The target is the gliding motility lipoprotein GldH from Pelobium manganitolerans.

Target sequence: MKRLIYLTPLLALQACMDPKVKVDTYEAIPKQNWTYINPIKATINVTDSTQAYNIYVNFRHTADYKYSNIWLRFHIIGPQQKDIPVRQEFQLAMNDGQWLGTGSGQLFTYQLIYKENYKFASTGKYTLIVEQNMRDNPLKAISDVGIYVEEASVN

Starting minibinder sequence: EEFTSDDHELVKRAAESDDPDEIREGKAIAERYLAELDESGDEDLDEERAYYEKLLAKLIEREAQQ

Predicted starting complex, target first:
């Protein structure tokens, strides 16, 4: 009896990823305590500098998170591009205290929009960095943070 | 007095700077924060202490080269 078929299913499973998605990471935050020294990083290889991308933060907090918002700091580091950090505020709760994220158990999940239709200055390898920019250090009740990058649709 | 994310960025930038004023400012901020971490005695902050100890050592070296 030959076992040639067992390798084929594994290859088929690997082909399910959406090709427009270039980065999709989630990193667990140690002890759910997000510190200034633990930036979240991801890399993207840009082969076409005319391609636009949408850049998001994958973000998950626990029910114990005590603010209705979060400030984040972003870096984009790459060839022929000066790092100019950008701060941005994101609303996480409605005025009545209801979380805007998708709830599952004690976790609330978001995809926070950082940039839409962004074009990298040149081809090459880029490092995307997200840091917490709140006054709390550590920032408590942060479960997971990651970076999501996809090719943007044509305007 | 409170250590902020802007202070963190200042220390990082100062460690790569050739500007004596930036080096001196970053060194002072790092020294202050390390003293605060030592007073806390929180073992959960050992990695954070090591991080700023490394930056402080680099700042001291660069200051001596001015």
């Amino acid at each position: 009896m030959k076992r040639l078929i067992y390798l084929t299913p594994l290859l088929a499973l690997q082909a399910c990823m959406d090709p427009k998605v270039k980065v999709d990471t989630y990193e667990a935050i140690p002890k759910q305590n997000w510190t200034y020294i633990n930036p979240i990083k991801a890399t993207i290889n840009v082969t076409d500098s005319t391609q636009a991308y949408n850049i998001y933060v994958n973000f998950r907090h626990t029910a114990d998170y005590k603010y209705s918002n979060i400030w984040l700091r972003f870096h984009i580091i790459g060839p022929q591009q000066k790092d100019i950090p950008v701060r941005q505020e994101f609303q996480l709760a409605m005025n009545d205290g209801q979380w805007l994220g998708t709830g599952s158990g004690q976790l609330f999940t978001y995809q926070l929009i950082y940039k839409e239709n962004y074009k990298f200055a040149s081809t090459g390898k880029y490092t995307l960095i997200v840091e917490q920019n709140m006054r709390d250090n550590p920032l408590k009740a942060i479960s997971d943070v990651g970076i999501y990058v996809e090719e943007a649709s044509v305007n | 007095e409170e250590f902020t994310s802007d202070d963190h960025e200042l220390v990082k930038r100062a460690a790569e700077s050739d500007d004596p004023d930036e080096i001196r400012e970053g060194k002072a901020i790092a020294e202050r924060y390390l003293a605060e971490l030592d007073e806390s005695g929180d073992e959960d902050l050992d990695e954070e202490r090591a991080y700023y100890e490394k930056l402080l050592a680099k700042l001291i070296e660069r200051e001596a080269q001015q």

All structures and effects on binding described here are computed, and none has been tested by experiment.

## Candidate 1: positions 5 and 48

Changing binder serine 5 to threonine in helix 1 and glutamate 48 to tyrosine in helix 3 gives a candidate that ranks lower than the starting design. Ser5 originally rests against target Tyr36 and hydrogen-bonds to Asn133, while Glu48 lies against target Ile37 and hydrogen-bonds to Asn137. The candidate cannot be placed reliably on the target. Either larger side chain might crowd its site, and the starting design remains the current lead.

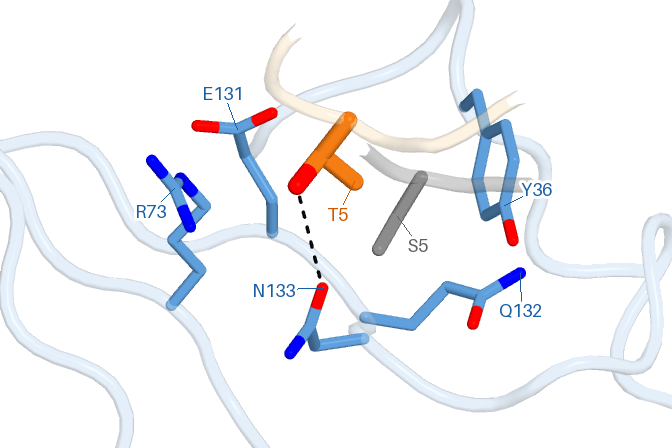
Serine 5 to threonine near target Tyr36 and Asn133, with the old side chain in gray, the new one in orange and target residues in blue. Dashes in these pictures mark polar contacts in a single prediction; the description keeps to bonds found in a majority of the models.

## Candidate 2: positions 8 and 52

Histidine 8 to glutamate in helix 1, together with tyrosine 52 to asparagine in helix 3, is predicted to destabilize the complex. In the lead, His8 hydrogen-bonds to the backbone of target Tyr36 and packs against both Tyr36 and Ile37, and Tyr52 also covers Ile37. The candidate's binding geometry is uncertain, but removing both rings plausibly leaves this hydrophobic patch poorly covered.

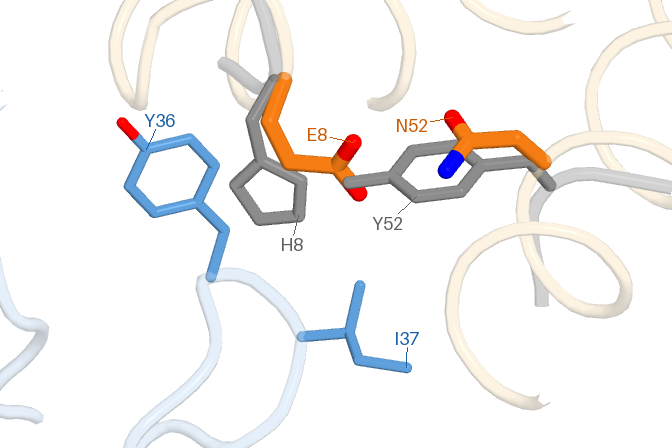
Histidine 8 to glutamate and tyrosine 52 to asparagine, with target Tyr36 and Ile37.

## Candidate 3: position 5

On its own, serine 5 to alanine is computed to be favorable. Ala5 gives up the hydrogen bond to target Asn133 but still packs against Asn133 and Tyr36, and its backbone now hydrogen-bonds to Tyr36. Binder Glu2 also gains a salt bridge with target Arg135. Alanine is small and favors helices, which may help the start of helix 1 settle against the target loops. This candidate becomes the current lead.

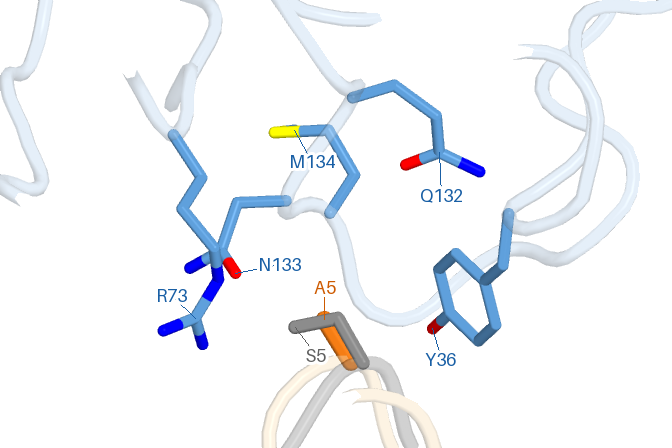
Serine 5 to alanine among target Tyr36, Arg73 and Asn133.

## Candidate 4: position 8

With histidine 8 changed to threonine, the design ranks lower. Thr8 only grazes target Tyr36, losing the histidine's hydrogen bond and its contact with Ile37, probably because it is too short. Binder Ala5 also loses its backbone hydrogen bond, and binder Asp44 its salt bridge with target Lys31. New contacts from binder Tyr33 to target Asn137 and binder Leu45 to target Pro138 do not compensate, so His8 stays.

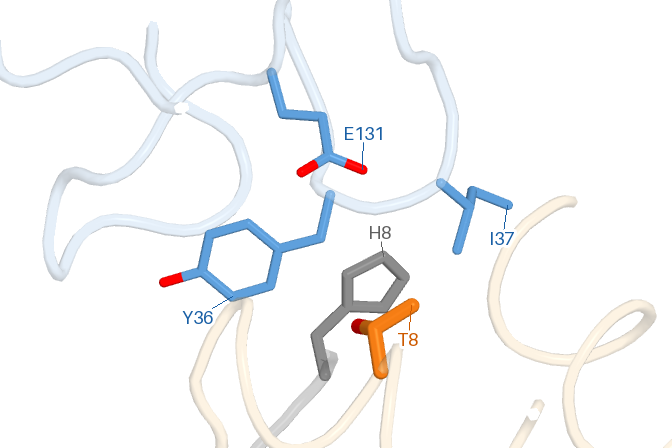
Histidine 8 to threonine beside target Tyr36, Ile37 and Glu131.

## Candidate 5: position 48

Glutamate 48 to isoleucine leaves the ranking essentially unchanged. In the current lead, Glu48 packs against target Ile37, whereas Ile48 lies against Thr35 and Asn137, and binder Tyr33 gains a hydrogen bond to Asn137. This looks like an even exchange, suggesting that the position does not need a charge. The substitution is not carried forward.

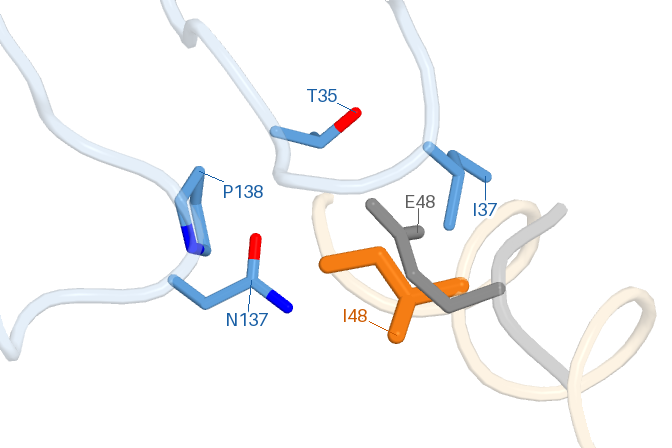
Glutamate 48 to isoleucine near target Thr35, Ile37 and Asn137.

## Candidate 6: position 48

Glutamate 48 to tryptophan is predicted to destabilize the complex severely. Where Glu48 sits against target Ile37, Trp48 yields no dependable model of the interface. Since isoleucine is tolerated, the likelier problem is the bulk of the indole ring rather than its hydrophobicity.

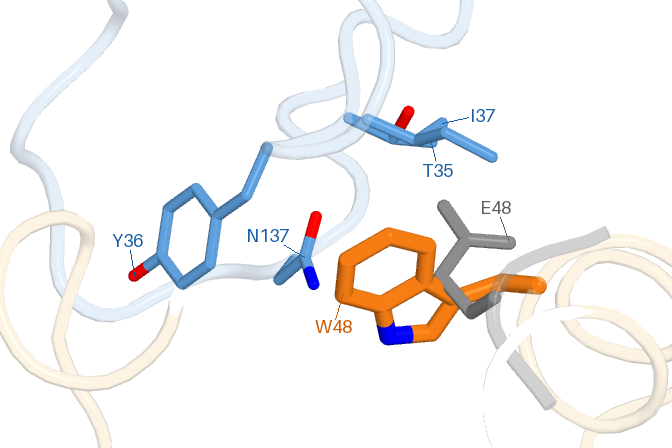
Glutamate 48 to tryptophan near target Thr35, Tyr36, Ile37 and Asn137.

## Candidate 7: position 4

Replacing threonine 4 with phenylalanine, in the loop before helix 1, is computed to be unfavorable. Thr4 brushes target Tyr36 and Arg135, while Phe4 packs against Arg135. That closer contact does not explain the result. Threonine often caps the start of a helix, and losing such a cap is one possible cost. Thr4 stays.

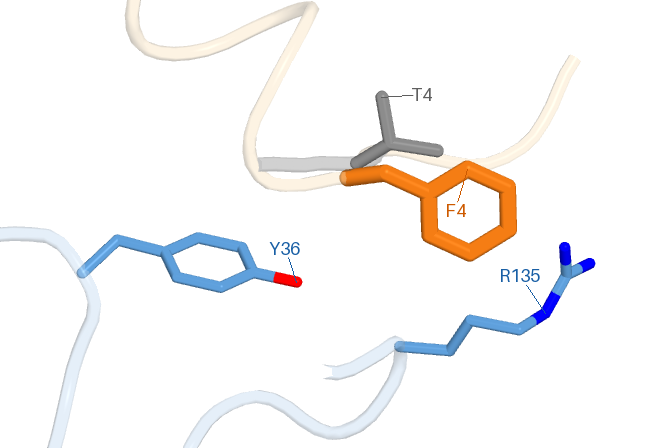
Threonine 4 to phenylalanine beside target Tyr36 and Arg135.

## Candidate 8: positions 9 and 44

The candidate combining glutamate 9 to lysine in helix 1 with aspartate 44 to glycine in helix 3 ranks lower. Glu9 packs against target Arg73 but sits near the like charge of target Glu131. Lys9 forms a salt bridge with Glu131, yet binder Lys12 loses its own, so the bridge merely changes hands. Gly44 gives up the salt bridge to target Lys31, hardly reaches Asn33 and may loosen its helix. The contacts from binder Tyr33 and Leu45 seen in candidate 4 return, but neither substitution is kept.

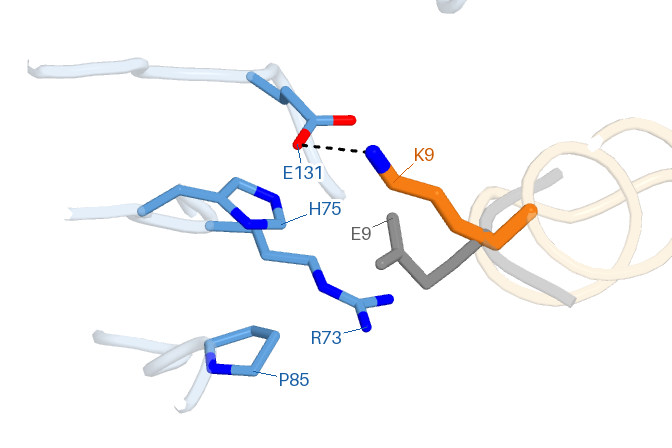
Glutamate 9 to lysine near target Arg73, His75 and Glu131.

## Candidate 9: positions 48 and 49

Together, glutamate 48 to glutamine and arginine 49 to lysine, both in helix 3, are predicted to stabilize the complex. Gln48 keeps the packing against target Ile37, adds Thr35 and hydrogen-bonds to Asn137. A neutral amide seems well suited to this uncharged, partly polar site, while neither residue at position 49 makes lasting contact with the target. Binder Tyr33 gains a hydrogen bond to Asn137, and binder Glu9 slips off target Arg73. The contacts point toward Gln48, but its effect is not isolated. Both substitutions enter the current lead.

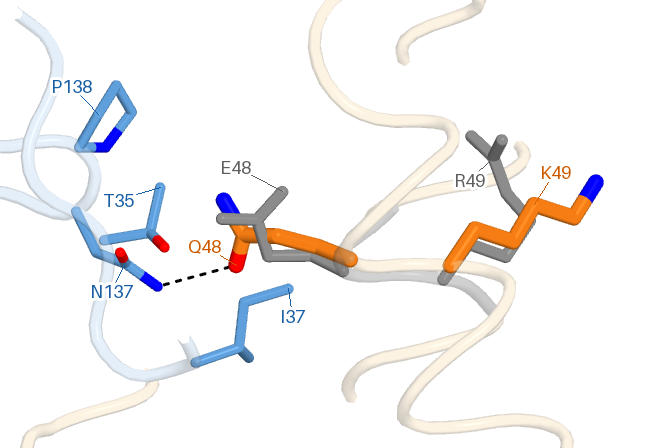
Glutamate 48 to glutamine and arginine 49 to lysine, with target Thr35, Ile37 and Asn137.

## Candidate 10: positions 8 and 48

Pairing histidine 8 to phenylalanine with glutamine 48 to glutamate ranks far lower. Phe8 still packs against target Tyr36 and Ile37, but its ring cannot hydrogen-bond to the Tyr36 backbone. Glu48 retains Ile37 and the bond to Asn137 while losing Thr35. Binder Asp44 and Leu45 gain contacts with target Asn33 and Pro138, respectively, without rescuing the design. Earlier leads tolerate Glu48, so the missing histidine bond is a reasonable suspect, though both changes may contribute.

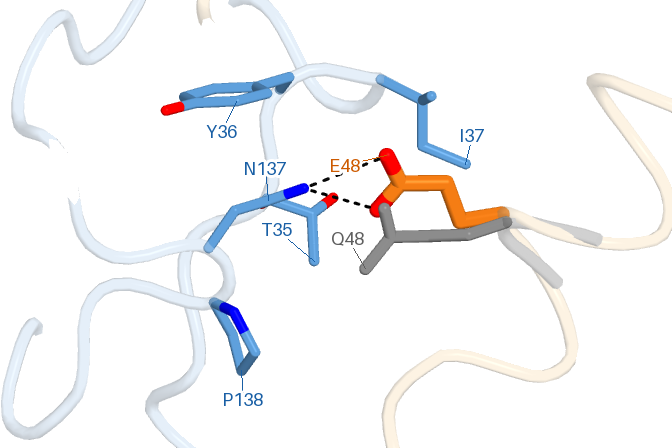
Glutamine 48 to glutamate near target Thr35, Ile37 and Asn137.

## Candidate 11: positions 33 and 44

Tyrosine 33 to isoleucine in helix 2, with aspartate 44 to glutamate in helix 3, is computed to be favorable. Ile33 loses the tyrosine's hydrogen bond to target Asn137 and has no stable contact in its place. Glu44 trades the salt bridge with target Lys31 for glancing contacts with Lys31 and Asn33, while binder Glu9 returns to target Arg73. These changes do not readily explain the gain, which might arise within the binder, for example from glutamate's greater helix preference. This is the new current lead.

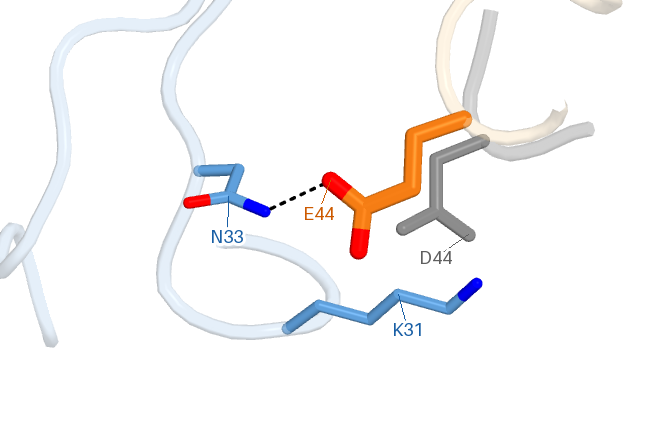
Aspartate 44 to glutamate beside target Lys31 and Asn33.

## Candidate 12: positions 47 and 48

When glutamate 47 becomes leucine and glutamine 48 becomes tyrosine in helix 3, the result is computed to be highly unfavorable. Glu47 packs against target Ile37, which Leu47 scarcely reaches. Tyr48 contacts target Thr35, Ile37 and Asn137 but lacks the glutamine's hydrogen bond. The two effects cannot be separated, although the result fits the poor showing of large rings at position 48 in candidates 1 and 6.

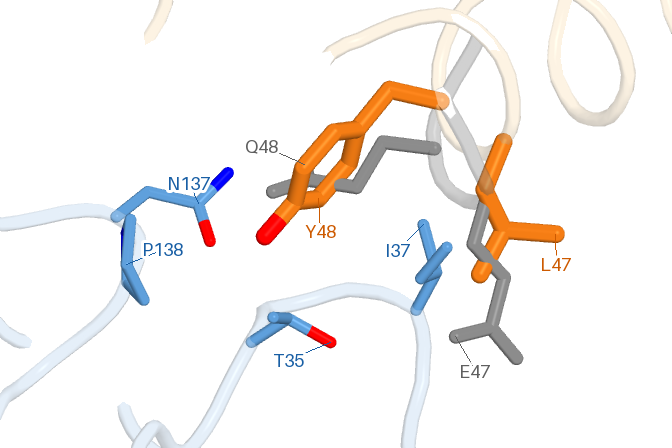
Glutamate 47 to leucine and glutamine 48 to tyrosine, with target Thr35, Ile37 and Asn137.

## Candidate 13: position 55

Leucine 55 to glutamine, further along helix 3, ranks about level with the current lead. Neither side chain consistently touches the target, which may be why a polar residue can replace a hydrophobic one here. Leu55 is retained.

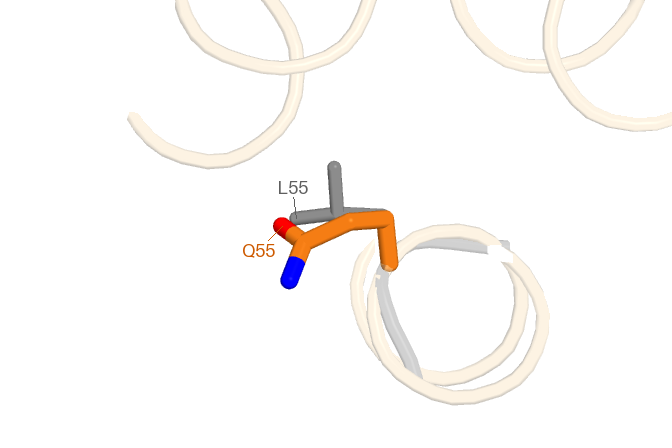
Leucine 55 to glutamine, with no target residue close enough to draw.

## Candidate 14: position 1

Changing glutamate 1 to proline at the binder's N-terminus gives a design that ranks higher. Neither residue holds a contact with the target, so the interface offers no direct explanation. Proline might restrain the loop leading to binder Phe3, which packs against target Tyr36, or removing a negative charge might help. Pro1 joins the current lead.

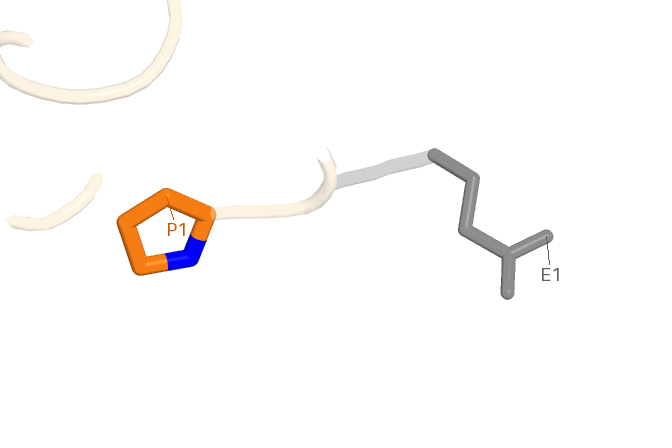
Glutamate 1 to proline, with the old binder laid onto the new pose and no target residue close enough to draw.

## Candidate 15: position 6

In helix 1, aspartate 6 to tryptophan is predicted to destabilize the complex. Asp6 forms salt bridges with Arg73 and Arg87 on the target's strands, whereas Trp6 makes only slight contact with Arg73. Binder Ala5 gains a backbone hydrogen bond to Arg73, but binder Glu9 stops packing against it. The arginines appear to want a negative partner, and Asp6 stays.

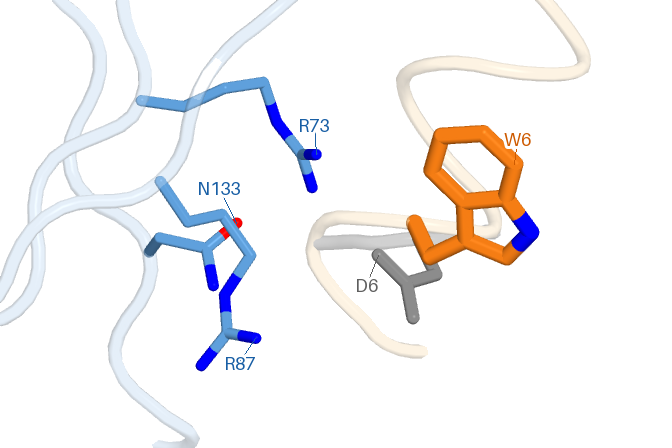
Aspartate 6 to tryptophan near target Arg73, Arg87 and Asn133.

## Candidate 16: position 45

Leucine 45 to phenylalanine in helix 3 is computed to be roughly neutral. Both side chains only skim target Asn137 and Pro138, so the larger ring seems to find nothing more to grip. The current lead keeps Leu45.

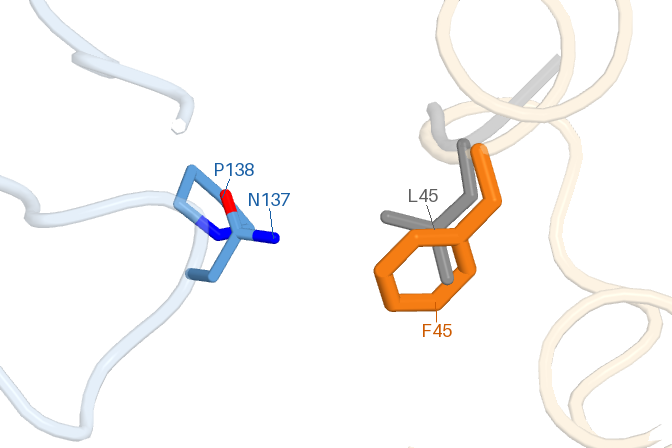
Leucine 45 to phenylalanine beside target Asn137 and Pro138.

## The resulting design

Candidate 14 is the best overall, ranking far higher than the starting design with a confidently predicted interface. It carries Pro1, Ala5, Ile33, Glu44, Gln48 and Lys49.

Final sequence: PEFTADDHELVKRAAESDDPDEIREGKAIAERILAELDESGDEELDEQKAYYEKLLAKLIEREAQQ

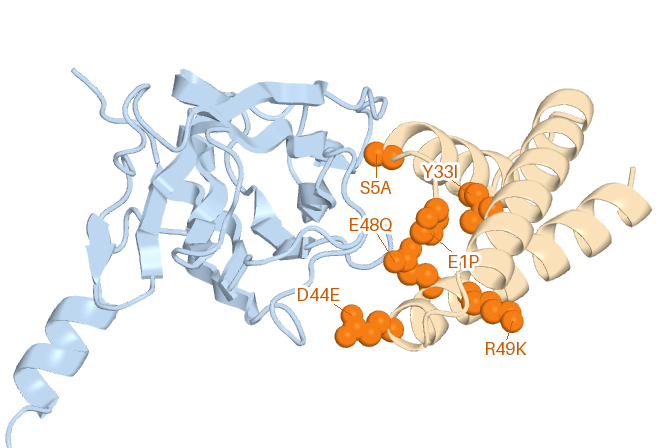
The final complex, with the target in pale blue, the binder in pale orange and side chains that differ from the start as orange spheres.

The predictions favor a binder that encloses the target's Tyr36 and Ile37 loop. Binder Phe3, Ala5 and His8 meet Tyr36, while His8, Glu47, Gln48, Tyr51 and Tyr52 surround Ile37. Position 5 does best with a small side chain, and position 8 with histidine, which both packs and hydrogen-bonds to the target backbone. Position 48 suits a medium-sized residue, with glutamine reaching target Thr35 and Asn137 in the best design.

On the target's strands, the models favor a negative charge at binder position 6 facing Arg73 and Arg87, and retain binder Lys12 paired with Glu131. Binder Glu9 stays against Arg73 despite its nearness to Glu131. Away from the interface, proline is favored at position 1, for reasons the contacts do not reveal.

The predictions argue against large aromatic residues at binder positions 4, 6 and 48, and against replacing His8. They also caution against pursuing every peripheral contact: the hydrogen bond from binder Tyr33 to target Asn137 appears in higher- and lower-ranking candidates alike, and the best design does without it.